# Mutating an antibody Fv against an Actinomadura I36 protein

The starting design was an antibody Fv whose heavy and light chains both sat on a patch of loops and strands of its target, a peptidase inhibitor family I36 protein from Actinomadura. All structures and effects on binding were computed, not measured, and reflect a structure prediction model's assessment of the interface.

Target: MPSTLTRKTALLGSALALASAGALAPAGAAPASADAPAASAVRGKCGGNVPANPVRWSYGKGSCALLGRPGAWHGFRWTATDGYAALQIMTYNTRGQAYWVKCGSGGGVCQVPIGNHAFTPRFRGWDALRFAHIWISY

Starting design: VH: QVQLVQSGAEVKKPGSSVKVSCKASGYTLADHYLHWVRQAPGQGLEWMGIILLKRGFIYYNQRFKGRVTITADESTSTAYMELSSLRSEDTAVYYCARPYDDNSGLAYWGQGTLVTVSS VL: DIVMTQTPLSLSVTPGQPASISCRSSQSLADSDGPFLLHWYLQKPGQSPQLLIYKVSNRASGVPDRFSGSGSGTDFTLKISRVEAEDVGVYYCMQLTPDSFTFGQGTKLEIK

Modelled complex:
Amino acid sequence: MPSTLTRKTALLGSALALASAGALAPAGAAPASADAPAASAVRGKCGGNVPANPVRWSYGKGSCALLGRPGAWHGFRWTATDGYAALQIMTYNTRGQAYWVKCGSGGGVCQVPIGNHAFTPRFRGWDALRFAHIWISY
Amino acid sequence: QVQLVQSGAEVKKPGSSVKVSCKASGYTLADHYLHWVRQAPGQGLEWMGIILLKRGFIYYNQRFKGRVTITADESTSTAYMELSSLRSEDTAVYYCARPYDDNSGLAYWGQGTLVTVSS
Amino acid sequence: DIVMTQTPLSLSVTPGQPASISCRSSQSLADSDGPFLLHWYLQKPGQSPQLLIYKVSNRASGVPDRFSGSGSGTDFTLKISRVEAEDVGVYYCMQLTPDSFTFGQGTKLEIK
Repeated sequence: MPSTLTRKTALLGSALALASAGALAPAGAAPASADAPAASAVRGKCGGNVPANPVRWSYGKGSCALLGRPGAWHGFRWTATDGYAALQIMTYNTRGQAYWVKCGSGGGVCQVPIGNHAFTPRFRGWDALRFAHIWISY
Repeated sequence: QVQLVQSGAEVKKPGSSVKVSCKASGYTLADHYLHWVRQAPGQGLEWMGIILLKRGFIYYNQRFKGRVTITADESTSTAYMELSSLRSEDTAVYYCARPYDDNSGLAYWGQGTLVTVSS
Repeated sequence: DIVMTQTPLSLSVTPGQPASISCRSSQSLADSDGPFLLHWYLQKPGQSPQLLIYKVSNRASGVPDRFSGSGSGTDFTLKISRVEAEDVGVYYCMQLTPDSFTFGQGTKLEIK
């Protein structure tokens, strides 16, 4: 079960109720939860991609902003050229602090708690062994 | 057999630059990662940077603040590391090293190149 | 950067006796979702470093089976089941995570 969501500060999205400087500061990766409701699990026209290499995080962003509500989740479908390619997705906790959700490696569906925030998702990728590529739809 | 043979020892003055070479044999230089690592006298190992020539991929340890430049010449199977604006604390043995096929443990090391920076 | 702390910094071992060297990271190596890229090297006196163990527990080519590695998360261990005279030198751990490739400070092994 994902934890109870709280309000987040949006970095690049709508400024409705949220604003925060320094949203790029990583708080360390948190595990993804598989039990989220399918509140925004629409197979969408939104996407992103990010390369992966064994030396540094590579960054990308989505093509669409997400609009959340308290307790909201969003599913990200992703594929990779390699089973070691790892994806992480930035979201925000209820205190508005940014953090990275671990999506595992090799592709799948990553359920991300987006809560009561509006933002364009940011992605990062890494591959422990070699160069790879990651494609995301959400 | 994989071999990495480095250029000879150098003595340099503060503020100058040094360029250490690493000649690879027994494999295709462009196909494998090559790392640079240094060791100050009596000290531990410090990672400097990495190149994968076939991808045009180069990445440096940020602690060197842009003073390090890594290049390679596939036609001579030789990689280079240049360190600029030398300081006395840059006195060290400089190594090139190559992992196994993936970017995993550094299995092959050059013999090291002593660079002494003194006025 | 992730700091790797080795303990002990030096040890003196009677031939035939076991030795154990610990390497602890300042943050979990699991945070990047990859396998643990934690490697061990031996630098014998006057020589370049040589790979002993890669990816926590895999012995490099030519490394005797008295060397073994284990660990996860923040804590990793190199063990030598029976120390021999040829094992003298400085042992280093190295970790590779995104944006941080760092060595431990080294552990000097001597024979009593």

Binder residues carry H: (heavy) or L: (light) and are numbered sequentially along each chain; target residues have no prefix.

The heavy chain gathered around P54, V55 and F131, with CDR-H3 reaching L129 and R130. CDR-L3 lay along V55, R56 and W57, while CDR-L1 covered the neighboring surface around Y84, Q88, K102 and W126. Each candidate was made from, and compared with, the incumbent, the best design so far.

## CDR-H2 and the light-chain loops

Candidate 1 combined H:F57M with L:L37S. The phenylalanine had rested against N53, V55 and F131, and the leucine against A128. The pair ranked worse than the starting design. Methionine reached only N53, serine merely grazed W126 and A128, and other contacts disappeared, including the backbone hydrogen bond from L:D31 to Q88. Reduced hydrophobic packing was a plausible cause, though either mutation could have been responsible.

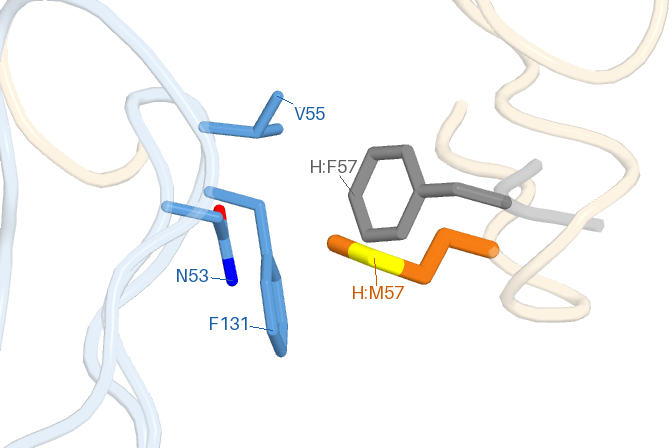
H:F57M beside N53, V55 and F131, with the old side chain in gray, the new one in orange and target residues in blue. In every panel, a dashed line is a polar contact in that particular model; a bond that most other predictions lack is treated as absent in the text.

Candidate 2 carried L:A30Q and L:P98G. The alanine had only brushed K102, whereas the proline had nestled against R56, W57 and W126. The result was a large predicted loss. The binder could not be placed reliably, leaving its new contacts unknown. Glycine may have both removed packing surface and loosened CDR-L3.

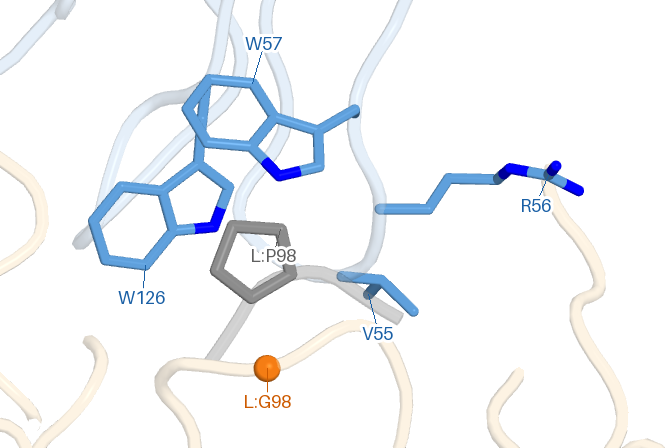
L:P98G near V55, R56, W57 and W126, with the variant overlaid on the earlier pose.

Candidate 3 replaced two aspartates through L:D33Y and L:D99W. L:D33 had leaned on K102; L:D99 had lain against R56, forming a salt bridge with it and a backbone-to-backbone hydrogen bond with V55. This candidate was computed to be strongly unfavorable, and no dependable pose emerged. Losing the charge partner of R56 was a likely cost, although either bulky aromatic might also have fitted poorly.

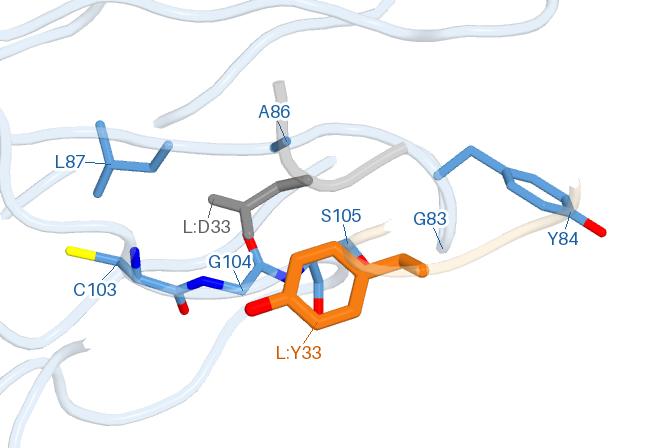
L:D33Y near Y84, A86, G104 and S105, with the variant overlaid on the earlier pose.

Candidate 4 paired L:A30Q, at the fringe of K102, with L:P98L, at the proline that met R56, W57 and W126. It ranked far worse, and its placement was uncertain. A larger hydrophobic side chain had fared like glycine, suggesting that proline's shape or rigidity mattered. Both candidates also carried L:A30Q, however, so the proline's role was not isolated.

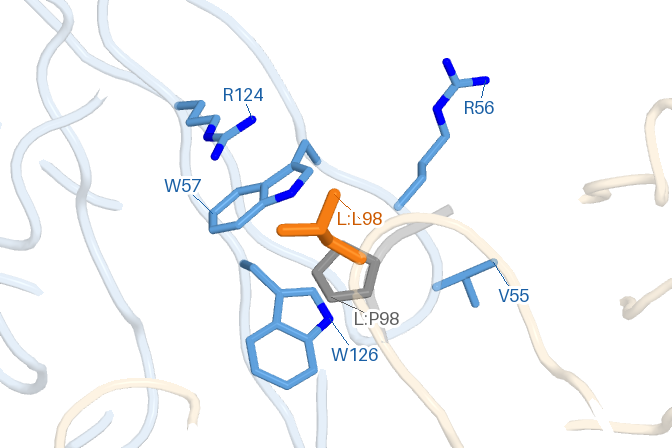
L:P98L near R56, W57, R124 and W126, with the variant superimposed on the earlier pose.

Candidate 5 introduced H:F57V and L:A30E, changing the ring that spanned N53, V55 and F131 and the alanine beside K102. It was expected to be a weaker binder. No trustworthy complex was available to explain why, but valine, like methionine, may have been unable to cover the surface that the flat ring did.

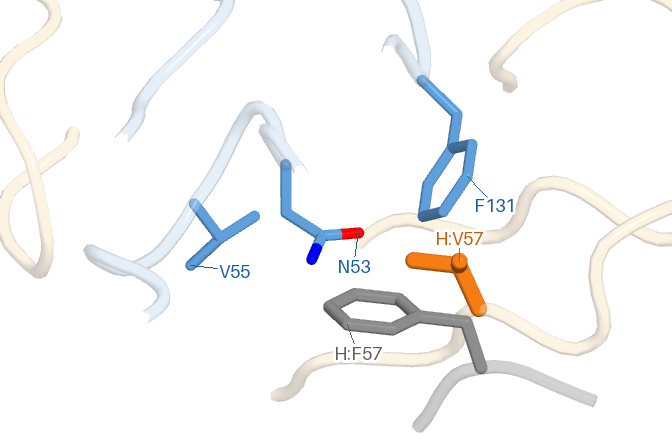
H:F57V beside N53, V55 and F131.

Candidate 6 made the adjacent mutations L:P98T and L:D99M, where the original pair had gripped V55, R56, W57 and W126. The combination was predicted to be highly deleterious and left the binding mode unresolved. Removing the proline's constraint together with the aspartate's charge probably undermined the fit of CDR-L3.

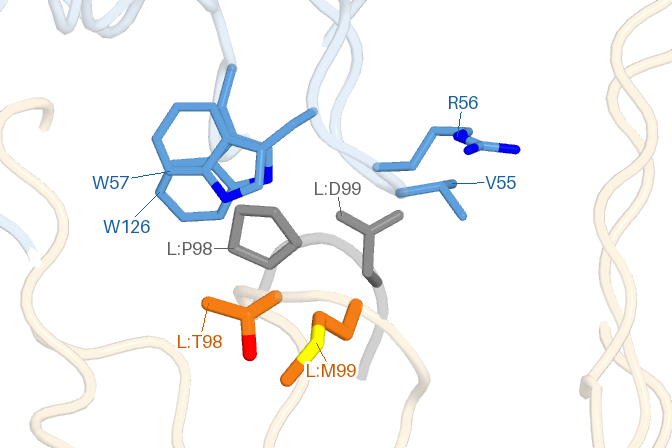
L:P98T and L:D99M near V55, R56, W57 and W126, with the variant overlaid on the earlier pose.

Candidate 7 joined H:Y59F to L:D99K. The tyrosine had contacted V55 and R56, the same residues that the aspartate engaged. A much weaker binder was predicted, with no reliable pose. Lysine would have put a positive charge beside R56, a likelier culprit than the missing tyrosine hydroxyl. Tryptophan, methionine and lysine all removed the acid at this position, though none was tested alone.

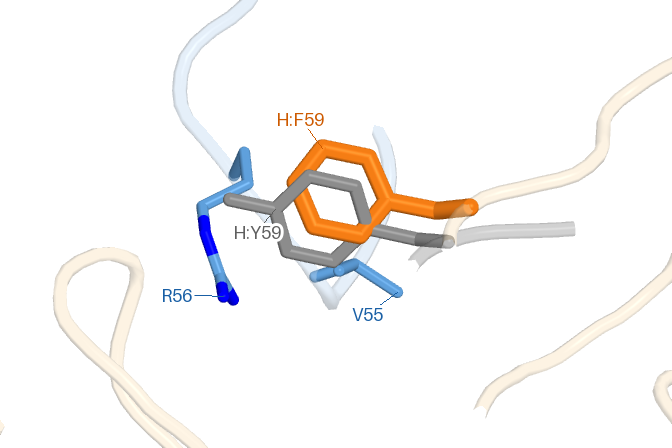
H:Y59F beside V55 and R56.

## CDR-H3 and the surface around V55 and F131

Candidate 8 was the single mutation H:G105A, at a CDR-H3 glycine with no persistent target contact. It was computed to be unfavorable. Alanine did not engage the target either, but contacts changed elsewhere: H:Y33 traded F131 for R130, H:N103 left P54 and L:P35 left Y84, while L:A30 and L:L37 gained interactions. The effect appeared indirect, perhaps because the loop needed glycine's small size or backbone freedom.

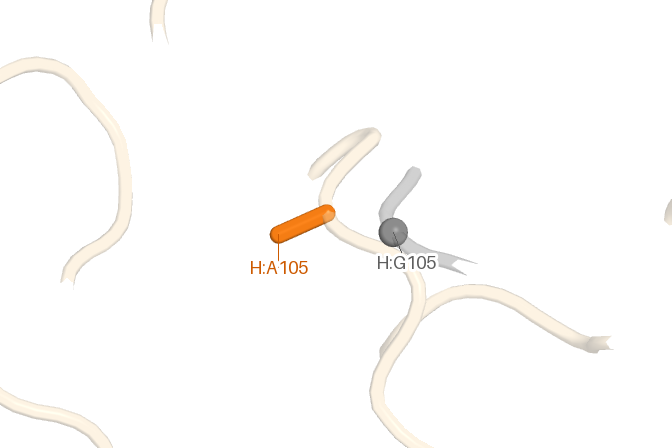
H:G105A, with no target residue near enough to be drawn.

Candidate 9 made only H:L52H, at a CDR-H2 leucine that had rested on F131. It was predicted to be beneficial and replaced the starting design as the incumbent. Histidine kept the F131 contact, while L:L37 gained W126 and H:N103 lost P54. The imidazole ring may have suited the aromatic neighbor better, but the contacts alone did not explain the gain.

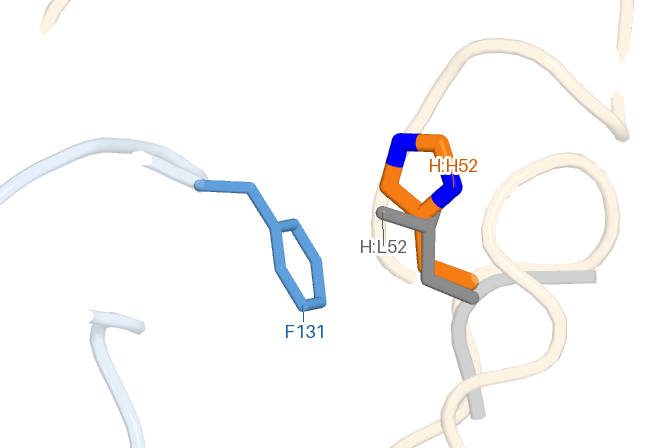
H:L52H beside F131.

Candidate 10 added H:F57M and L:F101W to this incumbent. Both phenylalanines had touched V55, and H:F57 had also met N53 and F131. The predicted loss was large, and the complex could not be modelled with confidence. Every candidate lacking the H:F57 ring had ranked worse; here, tryptophan may additionally have crowded the space around V55.

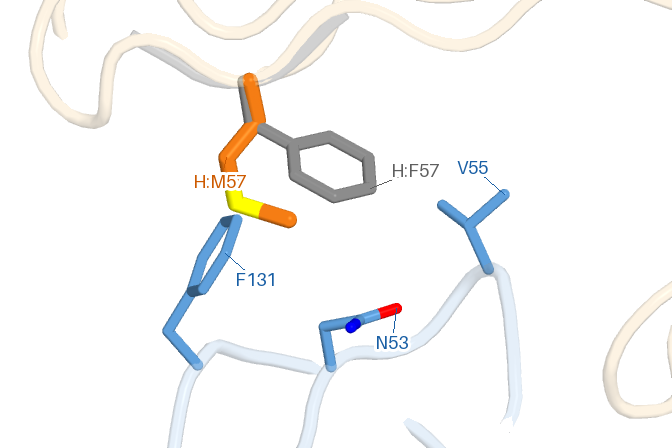
H:F57M near N53, V55 and F131, with the variant superimposed on the earlier pose.

## CDR-L1 and the residues facing P54 and V55

Candidate 11 carried L:P35V alone, at a CDR-L1 proline that had sat against Y84 and A128. It ranked far worse. Valine made no lasting target contact, L:D31 lost its hydrogen bond to Q88, and L:D33 exchanged its K102 contact for a hydrogen bond to S105. The proline probably both supplied packing and held its loop neighbors in place.

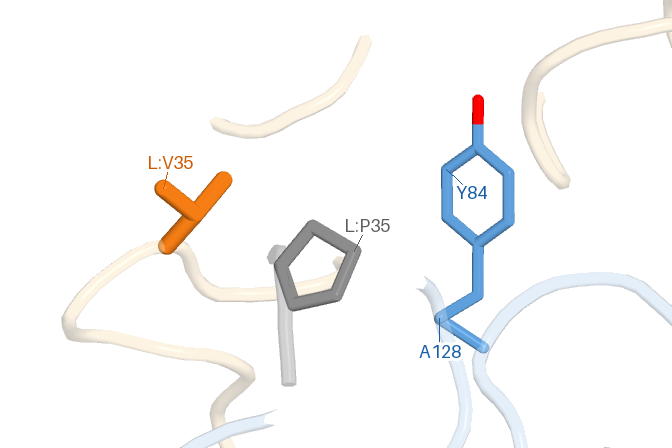
L:P35V beside Y84 and A128.

Candidate 12 combined H:Y33F and L:S32L. The tyrosine had lain against P54 and F131; the serine had touched W57 and W126, with a backbone hydrogen bond to the latter. The pair gave a predicted gain and was carried forward. In a shifted pose, both new side chains kept their packing partners, although that hydrogen bond and the incumbent's salt bridge between L:D31 and K102 were lost. CDR-H3 gained contacts with P54 and L129. Leucine plausibly suited the tryptophans better than a small polar residue, but the credit could not be divided between the mutations.

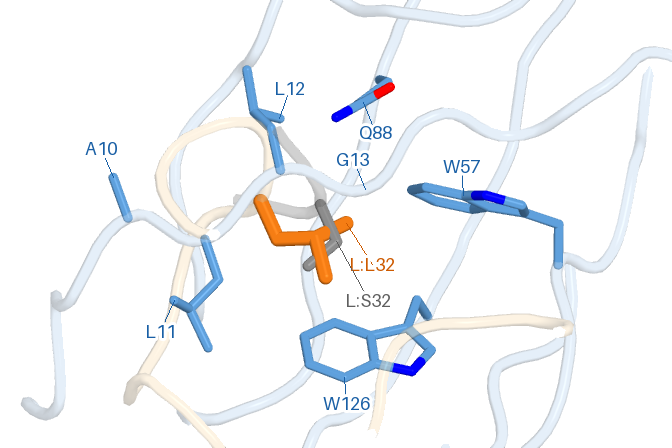
L:S32L near W57, Q88, W126 and the A10 to G13 stretch, with the old binder overlaid on the new pose.

Candidate 13 introduced L:D31E and L:L32K. The aspartate had made the backbone hydrogen bond to Q88, and the leucine had rested on W57 and W126. This pair was predicted to be deleterious. The pose moved, and glutamate contacted A86 and hydrogen-bonded to Q88 and W126. Lysine, however, left the tryptophans for G104, and L:D33 lost its hold on K102 and G104. The new polar contacts apparently did not repay the lost packing.

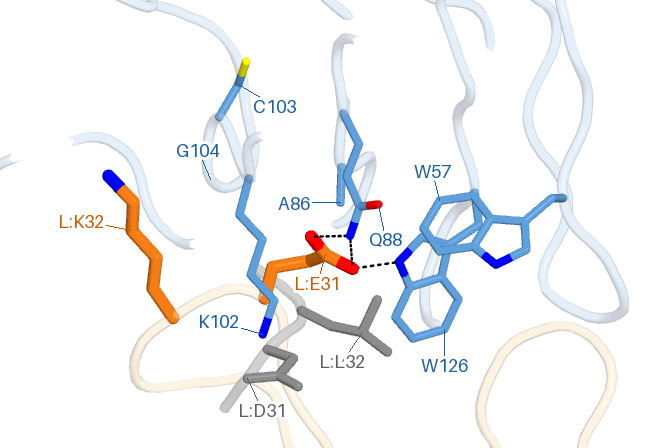
L:D31E and L:L32K near W57, A86, Q88, G104 and W126, with the old binder overlaid on the new pose.

Candidate 14 paired H:D102Y with L:F101V. The aspartate had touched L129 and formed a salt bridge with R130, while the phenylalanine had met V55. The candidate ranked better and became the incumbent. As the pose shifted, tyrosine settled on P54 and V55, valine had no consistent target contact, and H:D101 took over at L129. The salt bridge was gone, as were the contacts of H:N103 with P54 and L129. The smaller valine may have made room for tyrosine at V55, though neither mutation was tried separately.

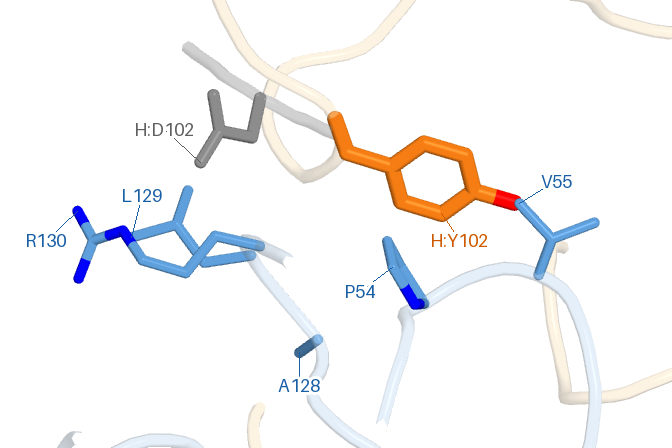
H:D102Y with P54, V55, A128, L129 and R130.

## The assembled interface

Candidate 14 was the best design overall, carrying H:Y33F, H:L52H, H:D102Y, L:S32L and L:F101V. It ranked far better than the starting design, and its interface was predicted with confidence.

Final design: VH: QVQLVQSGAEVKKPGSSVKVSCKASGYTLADHFLHWVRQAPGQGLEWMGIIHLKRGFIYYNQRFKGRVTITADESTSTAYMELSSLRSEDTAVYYCARPYDYNSGLAYWGQGTLVTVSS VL: DIVMTQTPLSLSVTPGQPASISCRSSQSLADLDGPFLLHWYLQKPGQSPQLLIYKVSNRASGVPDRFSGSGSGTDFTLKISRVEAEDVGVYYCMQLTPDSVTFGQGTKLEIK

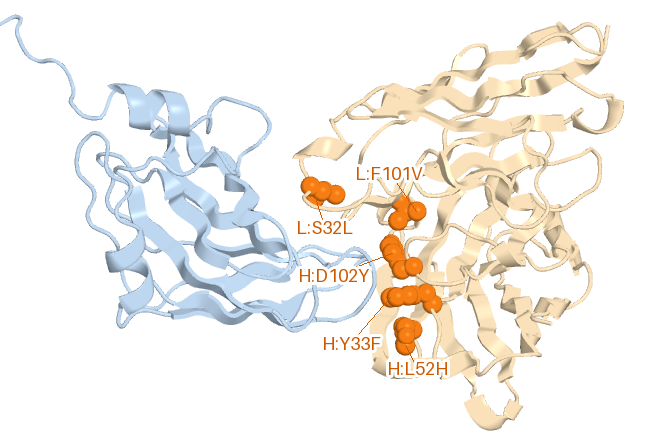
The whole final complex, with the target in pale blue, the binder in pale orange and side chains that differ from the start as orange spheres.

The predictions favored rings around P54, V55 and F131: phenylalanine at H:33 and H:57, histidine at H:52, and tyrosine at H:102 together with a small residue at L:101. Among the gains, only the histidine's was isolated. On the light chain, they favored leucine at L:32 and proline at L:98 against W57 and W126, aspartate at L:99 opposite R56, and proline at L:35 against Y84 and A128.

They disfavored valine at L:35 and alanine in place of H:G105. On the less certain evidence of paired mutations, they also argued against replacing L:P98, removing the acid at L:99, giving up the H:F57 ring, or putting lysine at L:32, where a hydrophobic side chain could meet the tryptophans.